The target is a bacterial 4Fe-4S dicluster domain-containing protein. Its binding site combines a short, leucine-rich helix, the loop that follows it and a nearby tryptophan, with acidic and basic side chains around them.

Target sequence: MKAETARKKKVFTVELRQDWCKGCYLCIDVCPVAGIFTTGGEIGPKGFKPVRVDPEGCTGCMLCELLCPDLAITVERGDETDG

The starting design is a 94-residue minibinder: SPRMMRIMMIIHKRIMTAALRKSMEKAGDEDKARDLIRSIKMRVLGIFFNAMRNDEDADTVVDKAADAVKDGLGGDDDEIDDAGDDAKDAIKQQ

A model of the two together, with the target as the first chain:
């Protein structure tokens, strides 16, 4: 059961363009799953502190990508490509 | 609404991608280009919010987004108009 569930569960990748992210943290506020976006990213060469990304538990709602004012986030469904 | 969410994502993928490229050309410097695109995106997000409230049709939302991008870039732009046409086509392919 769990092995089959793991292979068929919805998997989403969440990519962050760290050099584009200005650390507004809107994605932390809009994401319905706690912990995908958190503070604690390493400060970048331009002095911005981007969000830290862990895509575990992402439901694929796309709110972060749509609402990011800096276009720094891409969400992609891996379930169909891995299946 | 799932329909409006799909429209907004198509506009984002087609029109905002073109807007980013044009802002890089116009600003000549990556930091200025990203500041410009951020201001344009904030206007487009306002258009999305209004479209959700009023259940606007897809062509209207695309046109408003393209106009906001062109206004932010300084005026008429054939590449943005082409991206708007592509967005309308992509919405119809649903």
């Amino acid at each position: 059961m769990k092995a089959e569930t793991a292979r068929k569960k919805k998997v989403f990748t969440v990519e962050l363009r760290q050099d584009w992210c200005k650390g507004c943290y809107l994605c932390i506020d809009v994401c319905p799953v706690a912990g995908i976006f958190t503070t604690g990213g390493e400060i970048g060469p331009k002095g911005f502190k981007p969000v830290r990304v862990d895509p575990e538990g992402c439901t694929g709602c796309m709110l972060c990508e749509l609402l990011c004012p800096d276009l720094a986030i891409t969400v992609e469904r891996g379930d169909e490509t891995d299946g | 609404s799932p329909r409006m969410m799909r429209i907004m994502m198509i506009i984002h993928k087609r029109i905002m991608t073109a807007a980013l490229r044009k802002s890089m050309e116009k600003a000549g410097d990556e930091d200025k280009a990203r500041d410009l695109i951020r201001s344009i995106k904030m206007r487009v997000l306002g258009i999305f919010f209004n479209a959700m409230r009023n259940d606007e049709d897809a062509d209207t939302v695309v046109d408003k987004a393209a106009d906001a991008v062109k206004d932010g870039l300084g005026g008429d732009d054939d590449e943005i108009d082409d991206a708007g046409d592509d967005a309308k086509d992509a919405i119809k392919q649903q």

The binder meets the site with its first two helices. Together they cover target M62, L63, E65, L66 and L67 at one end, cross the loop from C68 to L71, and reach W20 and the charged D19, K22 and K46 at the other. All structures and binding outcomes described here come from computation, not from experiment. Each variant carries one or more swaps and is compared with the best design so far, called the reference.

## Variant 1: L20K/L45Y

L20K/L45Y is predicted to be very harmful. In the reference, binder L20 on helix 1 rests against target W20, and binder L45 on helix 2 against target L67. The variant cannot be placed reliably, so its contacts are unknown. A charge at one hydrophobic contact and a bulky ring at the other could each be responsible.

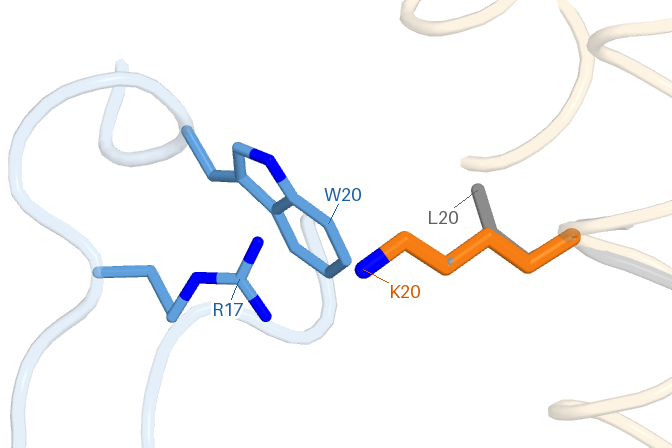
L20K, overlaid on the reference pose near target R17 and W20, with the old side chain in gray, the new in orange and target residues in blue. Here and below, any dashes link polar atoms that lie close in one sampled model; the discussion ignores those that don't recur across predictions.

## Variant 2: L20A/D31E

The L20A/D31E variant underperforms in silico. Alanine removes most of the side chain that meets target W20, while glutamate lengthens the helix 2 acid that pairs with target K46. No dependable binding geometry emerges, and the two effects cannot be separated.

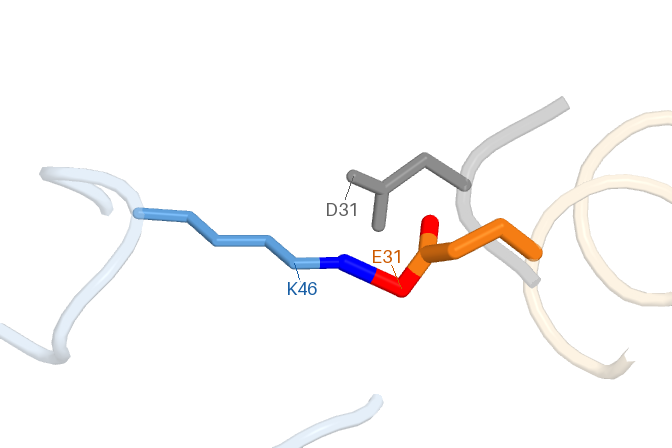
D31E beside target K46.

## Variant 3: K13R/E30D/R34H

K13R/E30D/R34H outperforms the starting design in silico and becomes the reference. On helix 1, binder R13 keeps the salt bridge to target E65, adding contact with M62 and a hydrogen bond to the V75 backbone. On helix 2, the shorter D30 trades a salt bridge with target K46 for one with R17, and both touches and hydrogen-bonds to W20, although it remains near the acidic D19.

Binder H34 retains contact with target W20 and replaces arginine's bond to the D19 backbone with bonds to the backbone and side chain of D70. It also removes a positive charge from beside target K46. These gains plausibly outweigh losses such as the bridge from binder D35 to target K22, but no single swap can be credited.

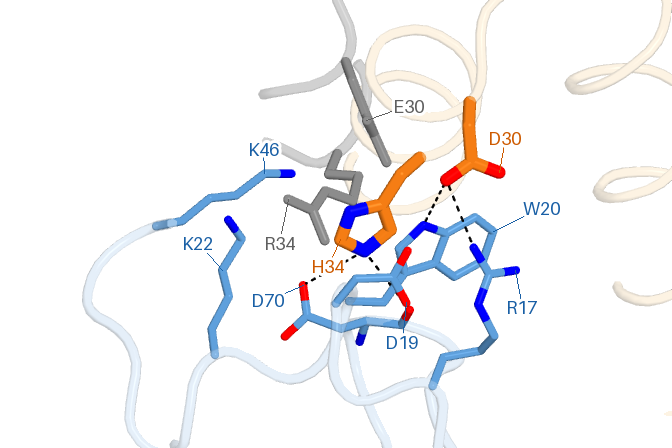
R34H and E30D among target R17, D19, W20, K22, K46 and D70.

## Variant 4: F48Y

F48Y is predicted to be helpful and is carried forward. Binder F48 on helix 2 lies against target L66, whereas the tyrosine has no persistent partner on the target. Elsewhere, binder I37 gains contact with target W20, and binder K41 a hydrogen bond to the target E65 backbone. The benefit may therefore be indirect, arising from how the helix settles.

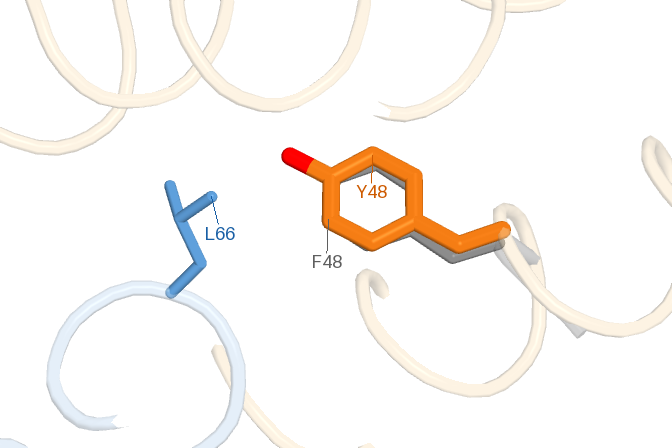
F48Y beside target L66.

## Variant 5: M8V/L45M

With M8V/L45M, the design underperforms by a wide margin in silico. Binder V8 on helix 1 engages target L66 more fully than methionine does. However, binder L45 sits against target L67 and P69, while M45 only grazes L66 and L67. Binder M5 also loses target L63, and binder K41 loses target P69 and its bond to E65. Looser packing across this patch is a likely cause, though either swap may contribute.

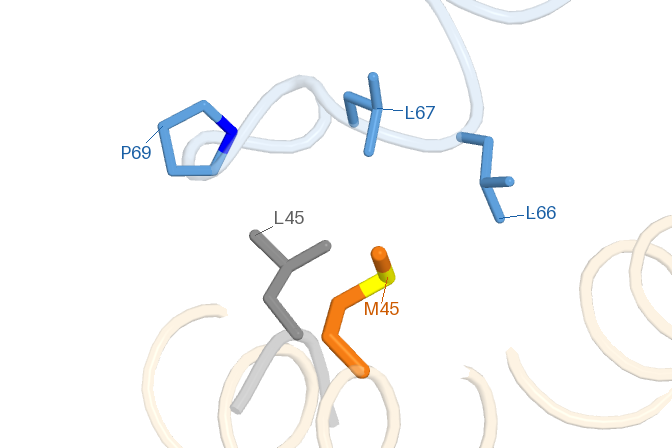
L45M with target L66, L67 and P69.

## Variant 6: M9W/R38E

The pair M9W/R38E is predicted to be strongly harmful. On helix 1, binder M9 spans target M62 and L66, but the rigid tryptophan reaches only M62. On helix 2, the charge reversal replaces a salt bridge to target D70 with one to K22, leaving binder E38 next to the acidic D70. Binder M24 and D30 also lose their packing against target W20. The new ion pair apparently cannot offset the repulsion, the lost packing, or both.

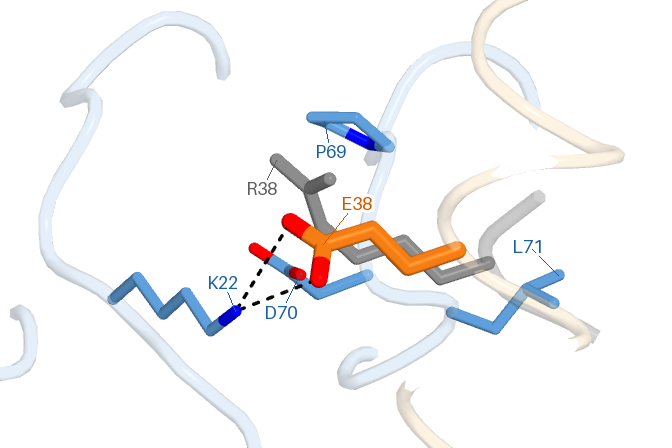
R38E with target K22, P69, D70 and L71.

## Variant 7: D31H/K41L/M42K

In silico, D31H/K41L/M42K underperforms severely. All three positions lie on helix 2. In the reference, binder D31 pairs with target K46, binder M42 brushes target P69, and binder K41 hydrogen-bonds to the backbone of target E65, L66 and C68 while lying along P69 and L71. Leucine cannot donate those bonds, which makes K41L a reasonable suspect, but the variant yields no trustworthy pose with which to check this.

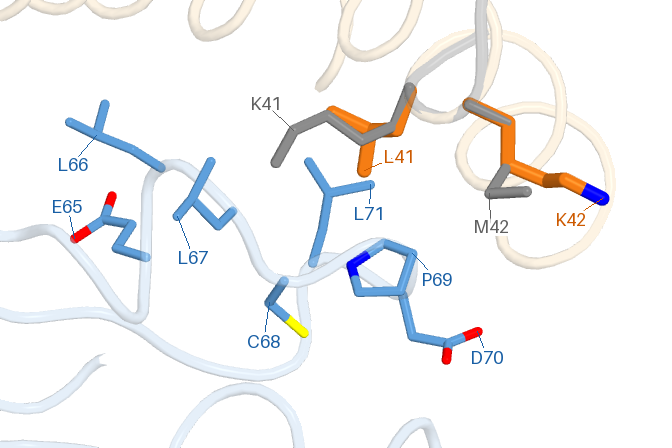
K41L and M42K, overlaid on the reference pose along target E65 to L71.

## Variant 8: D31E

On its own, D31E is predicted to be harmful. The longer acid keeps the salt bridge to target K46 and adds packing against it, so the local contacts do not explain the result. Nearby, binder L20 moves from target W20 to L71, and binder E25 replaces D30 as the partner of target R17. Accommodating the extra methylene may displace this end of the interface.

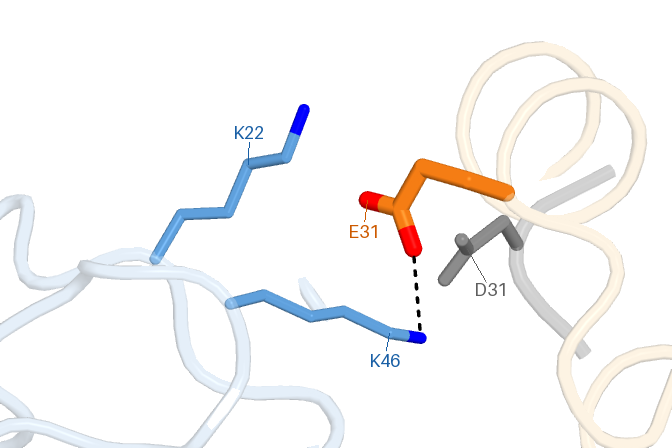
D31E near target K22 and K46, with the reference binder overlaid on the new pose.

## Variant 9: M8I/D30E/H34R

M8I/D30E/H34R greatly underperforms the reference in silico. It alters a marginal contact with target L66 and replaces both binder residues that form the polar network with target R17, W20 and D70. The resulting complex is too uncertain to interpret. Disruption of that network is plausible, but E30 and R34 are compatible with binding in the starting model, so the β-branched residue at position 8 may also matter.

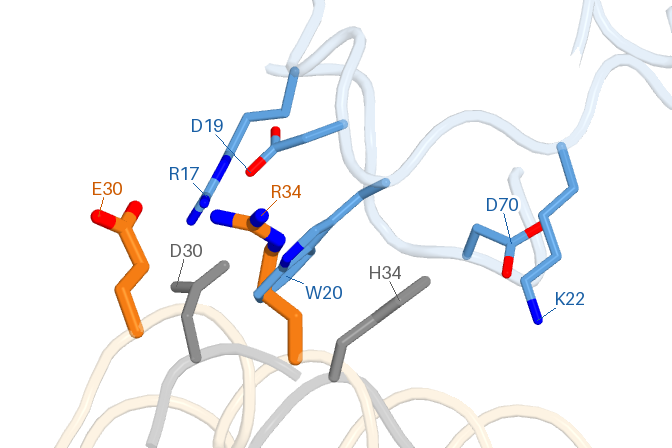
H34R and D30E, overlaid on the reference pose among target R17, D19, W20, K22 and D70.

## Variant 10: K41I

The single swap K41I is predicted to be harmful. Isoleucine preserves contact with target P69 and L71 and adds D70, but forfeits the hydrogen bonds to the E65, L66 and C68 backbone. Carbonyl groups at the end of a helix are good partners for a lysine ammonium group, and nonpolar contact seems a poor substitute. The far end also rearranges, with binder R21 taking the place of L20 against target W20.

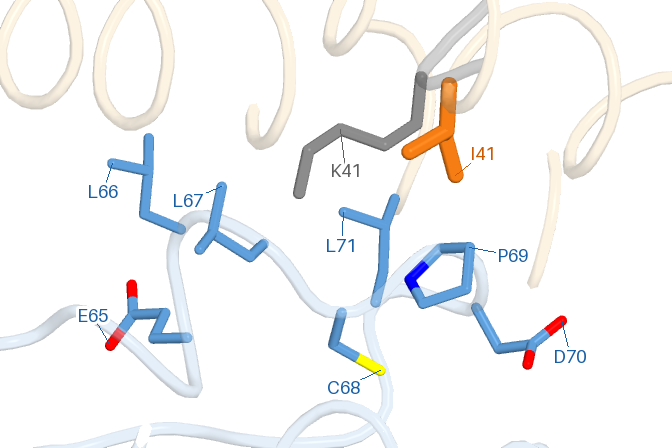
K41I along target E65 to L71.

## Variant 11: R13K/M24I

R13K/M24I, which restores the original lysine at position 13, is predicted to be helpful and gives the new reference. Both swaps are on helix 1. Binder K13 makes fuller contact with target M62, which arginine only skims in the preceding reference, while I24 gives up methionine's contact with target W20. Binder M5 regains target L66. Better seating of helix 1 could account for the gain, although neither swap is tested alone.

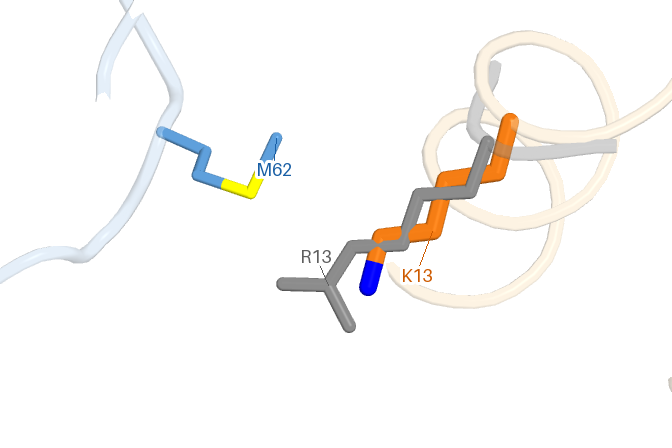
R13K beside target M62.

## Variant 12: L20R

L20R underperforms in silico. Arginine still lies against target W20, as leucine does, but brings a positive charge close to target R17. Repulsion is the likely cost, a reading consistent with the earlier variant containing L20K.

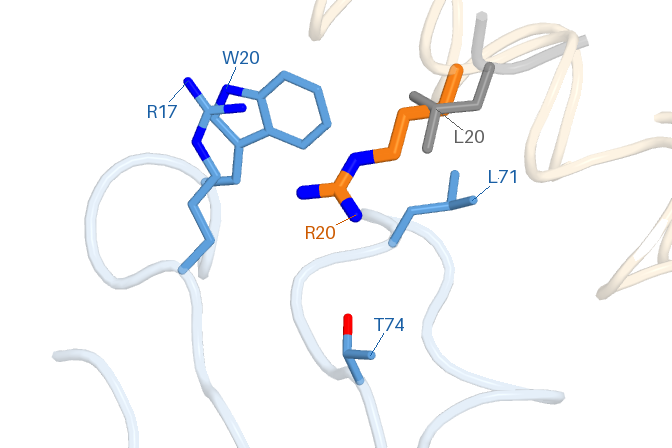
L20R with target R17, W20, L71 and T74.

## Variant 13: L45M

Taken alone, L45M is predicted to be harmful. As in variant 5, leucine's contacts with target L67 and P69 give way to glancing ones with L66 and L67, and binder K41 loses target P69. Branched leucine appears to fit this surface better than flexible methionine. The larger loss in variant 5 suggests an added cost from M8V, although the references differ.

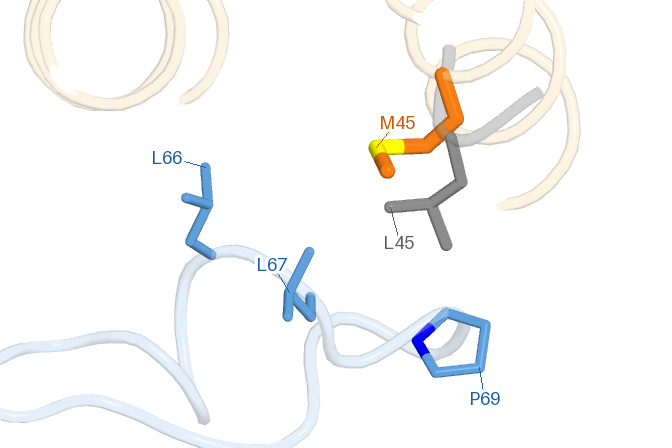
L45M beside target L66, L67 and P69.

## Variant 14: T17R

T17R is predicted to be harmless but brings no clear gain, and the reference stands. Binder T17 on helix 1 has no lasting contact with the target, whereas arginine forms salt bridges with target E65 and E76 and bonds to the V75 backbone. Meanwhile, binder H34 loses its bond to the target D70 backbone. That loss, or the cost of desolvating and ordering an arginine, may cancel the new interactions.

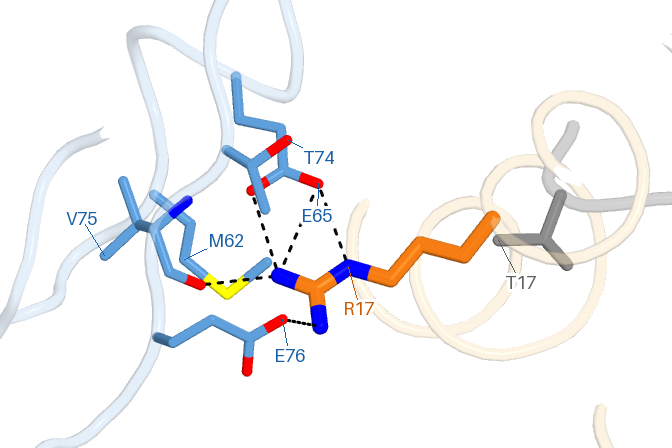
T17R with target M62, E65, T74, V75 and E76.

## Variant 15: D89E

D89E performs on a par with the reference in silico and is not retained. Position 89 lies on binder helix 4, where neither acid engages the target, so little effect is expected from this conservative swap.

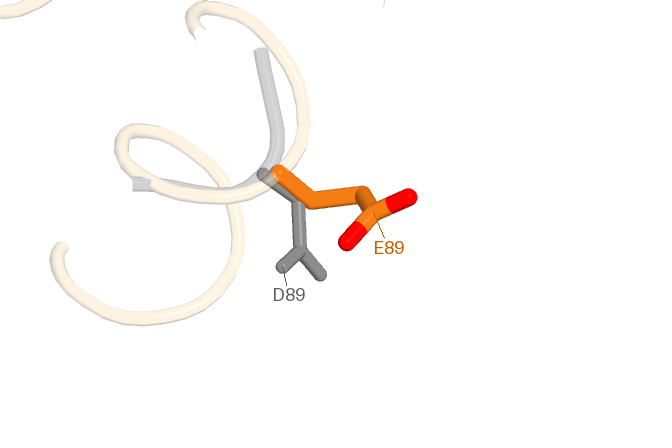
D89E, with no target residue near enough to be drawn.

## Variant 16: L20R/D29S/L45M

The combination L20R/D29S/L45M underperforms in silico. Binder R20 gains a hydrogen bond to the target L71 backbone but again sits near target R17, and binder M45 keeps only a faint contact with target L67. Position 29, in a binder loop, stays clear of the target before and after. New bonds from binder K13 to target E65 and V75 apparently do not compensate for two swaps that are each unfavorable alone.

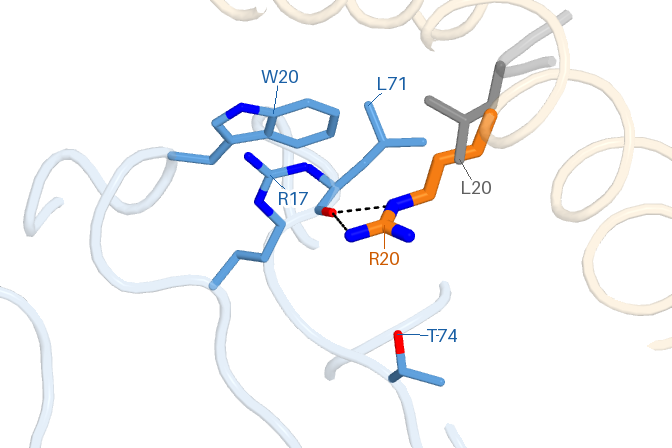
L20R among target R17, W20, L71 and T74.

## The final design and the preferences of the site

The best design is variant 11, which far outperforms the starting design in silico and has a confidently predicted interface. Its net changes are M24I/E30D/R34H/F48Y.

Final sequence: SPRMMRIMMIIHKRIMTAALRKSIEKAGDDDKAHDLIRSIKMRVLGIYFNAMRNDEDADTVVDKAADAVKDGLGGDDDEIDDAGDDAKDAIKQQ

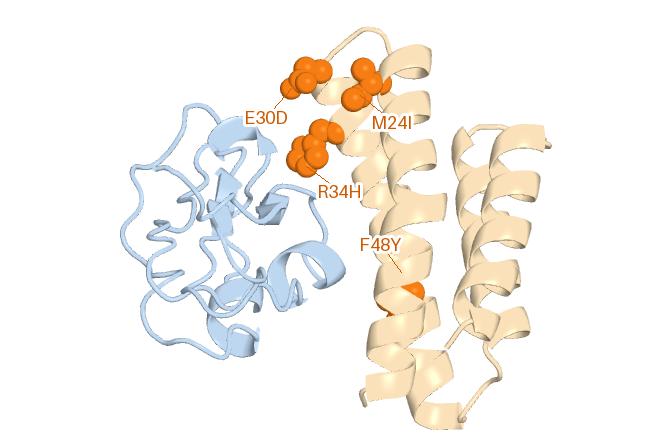
The final complex, with the target in pale blue, the binder in pale orange and the side chains that differ from the start as orange spheres.

The predictions favor a binder that covers the target's hydrophobic surface with well-fitted nonpolar side chains. Binder M5 and M9 cover target L63 and L66, supported by binder H12 against target E65 and L66 and binder K13 against target M62. Leucine is preferred at binder position 45, against target L67 and P69, and at position 20, against target W20, while binder I37 spans target W20 and L71.

The favored polar contacts run along helix 2. They call for a lysine at 41 to bond with the target L66 and C68 backbone, a histidine at 34 and an arginine at 38 to engage target D70, and short acids at 30 and 31 to pair with target R17 and K46. Single swaps support the choices at 20, 31, 41 and 45, whereas the others rest on combined swaps or modelled contacts. Tyrosine is also favored over phenylalanine at 48, despite lacking a direct partner.

The predictions argue against a positive charge at binder position 20, a longer acid at 31, a nonpolar residue at 41 and methionine at 45, and less certainly against tryptophan at 9 or an acid at 38. Extra salt bridges at the edge of the site do not by themselves improve predicted binding.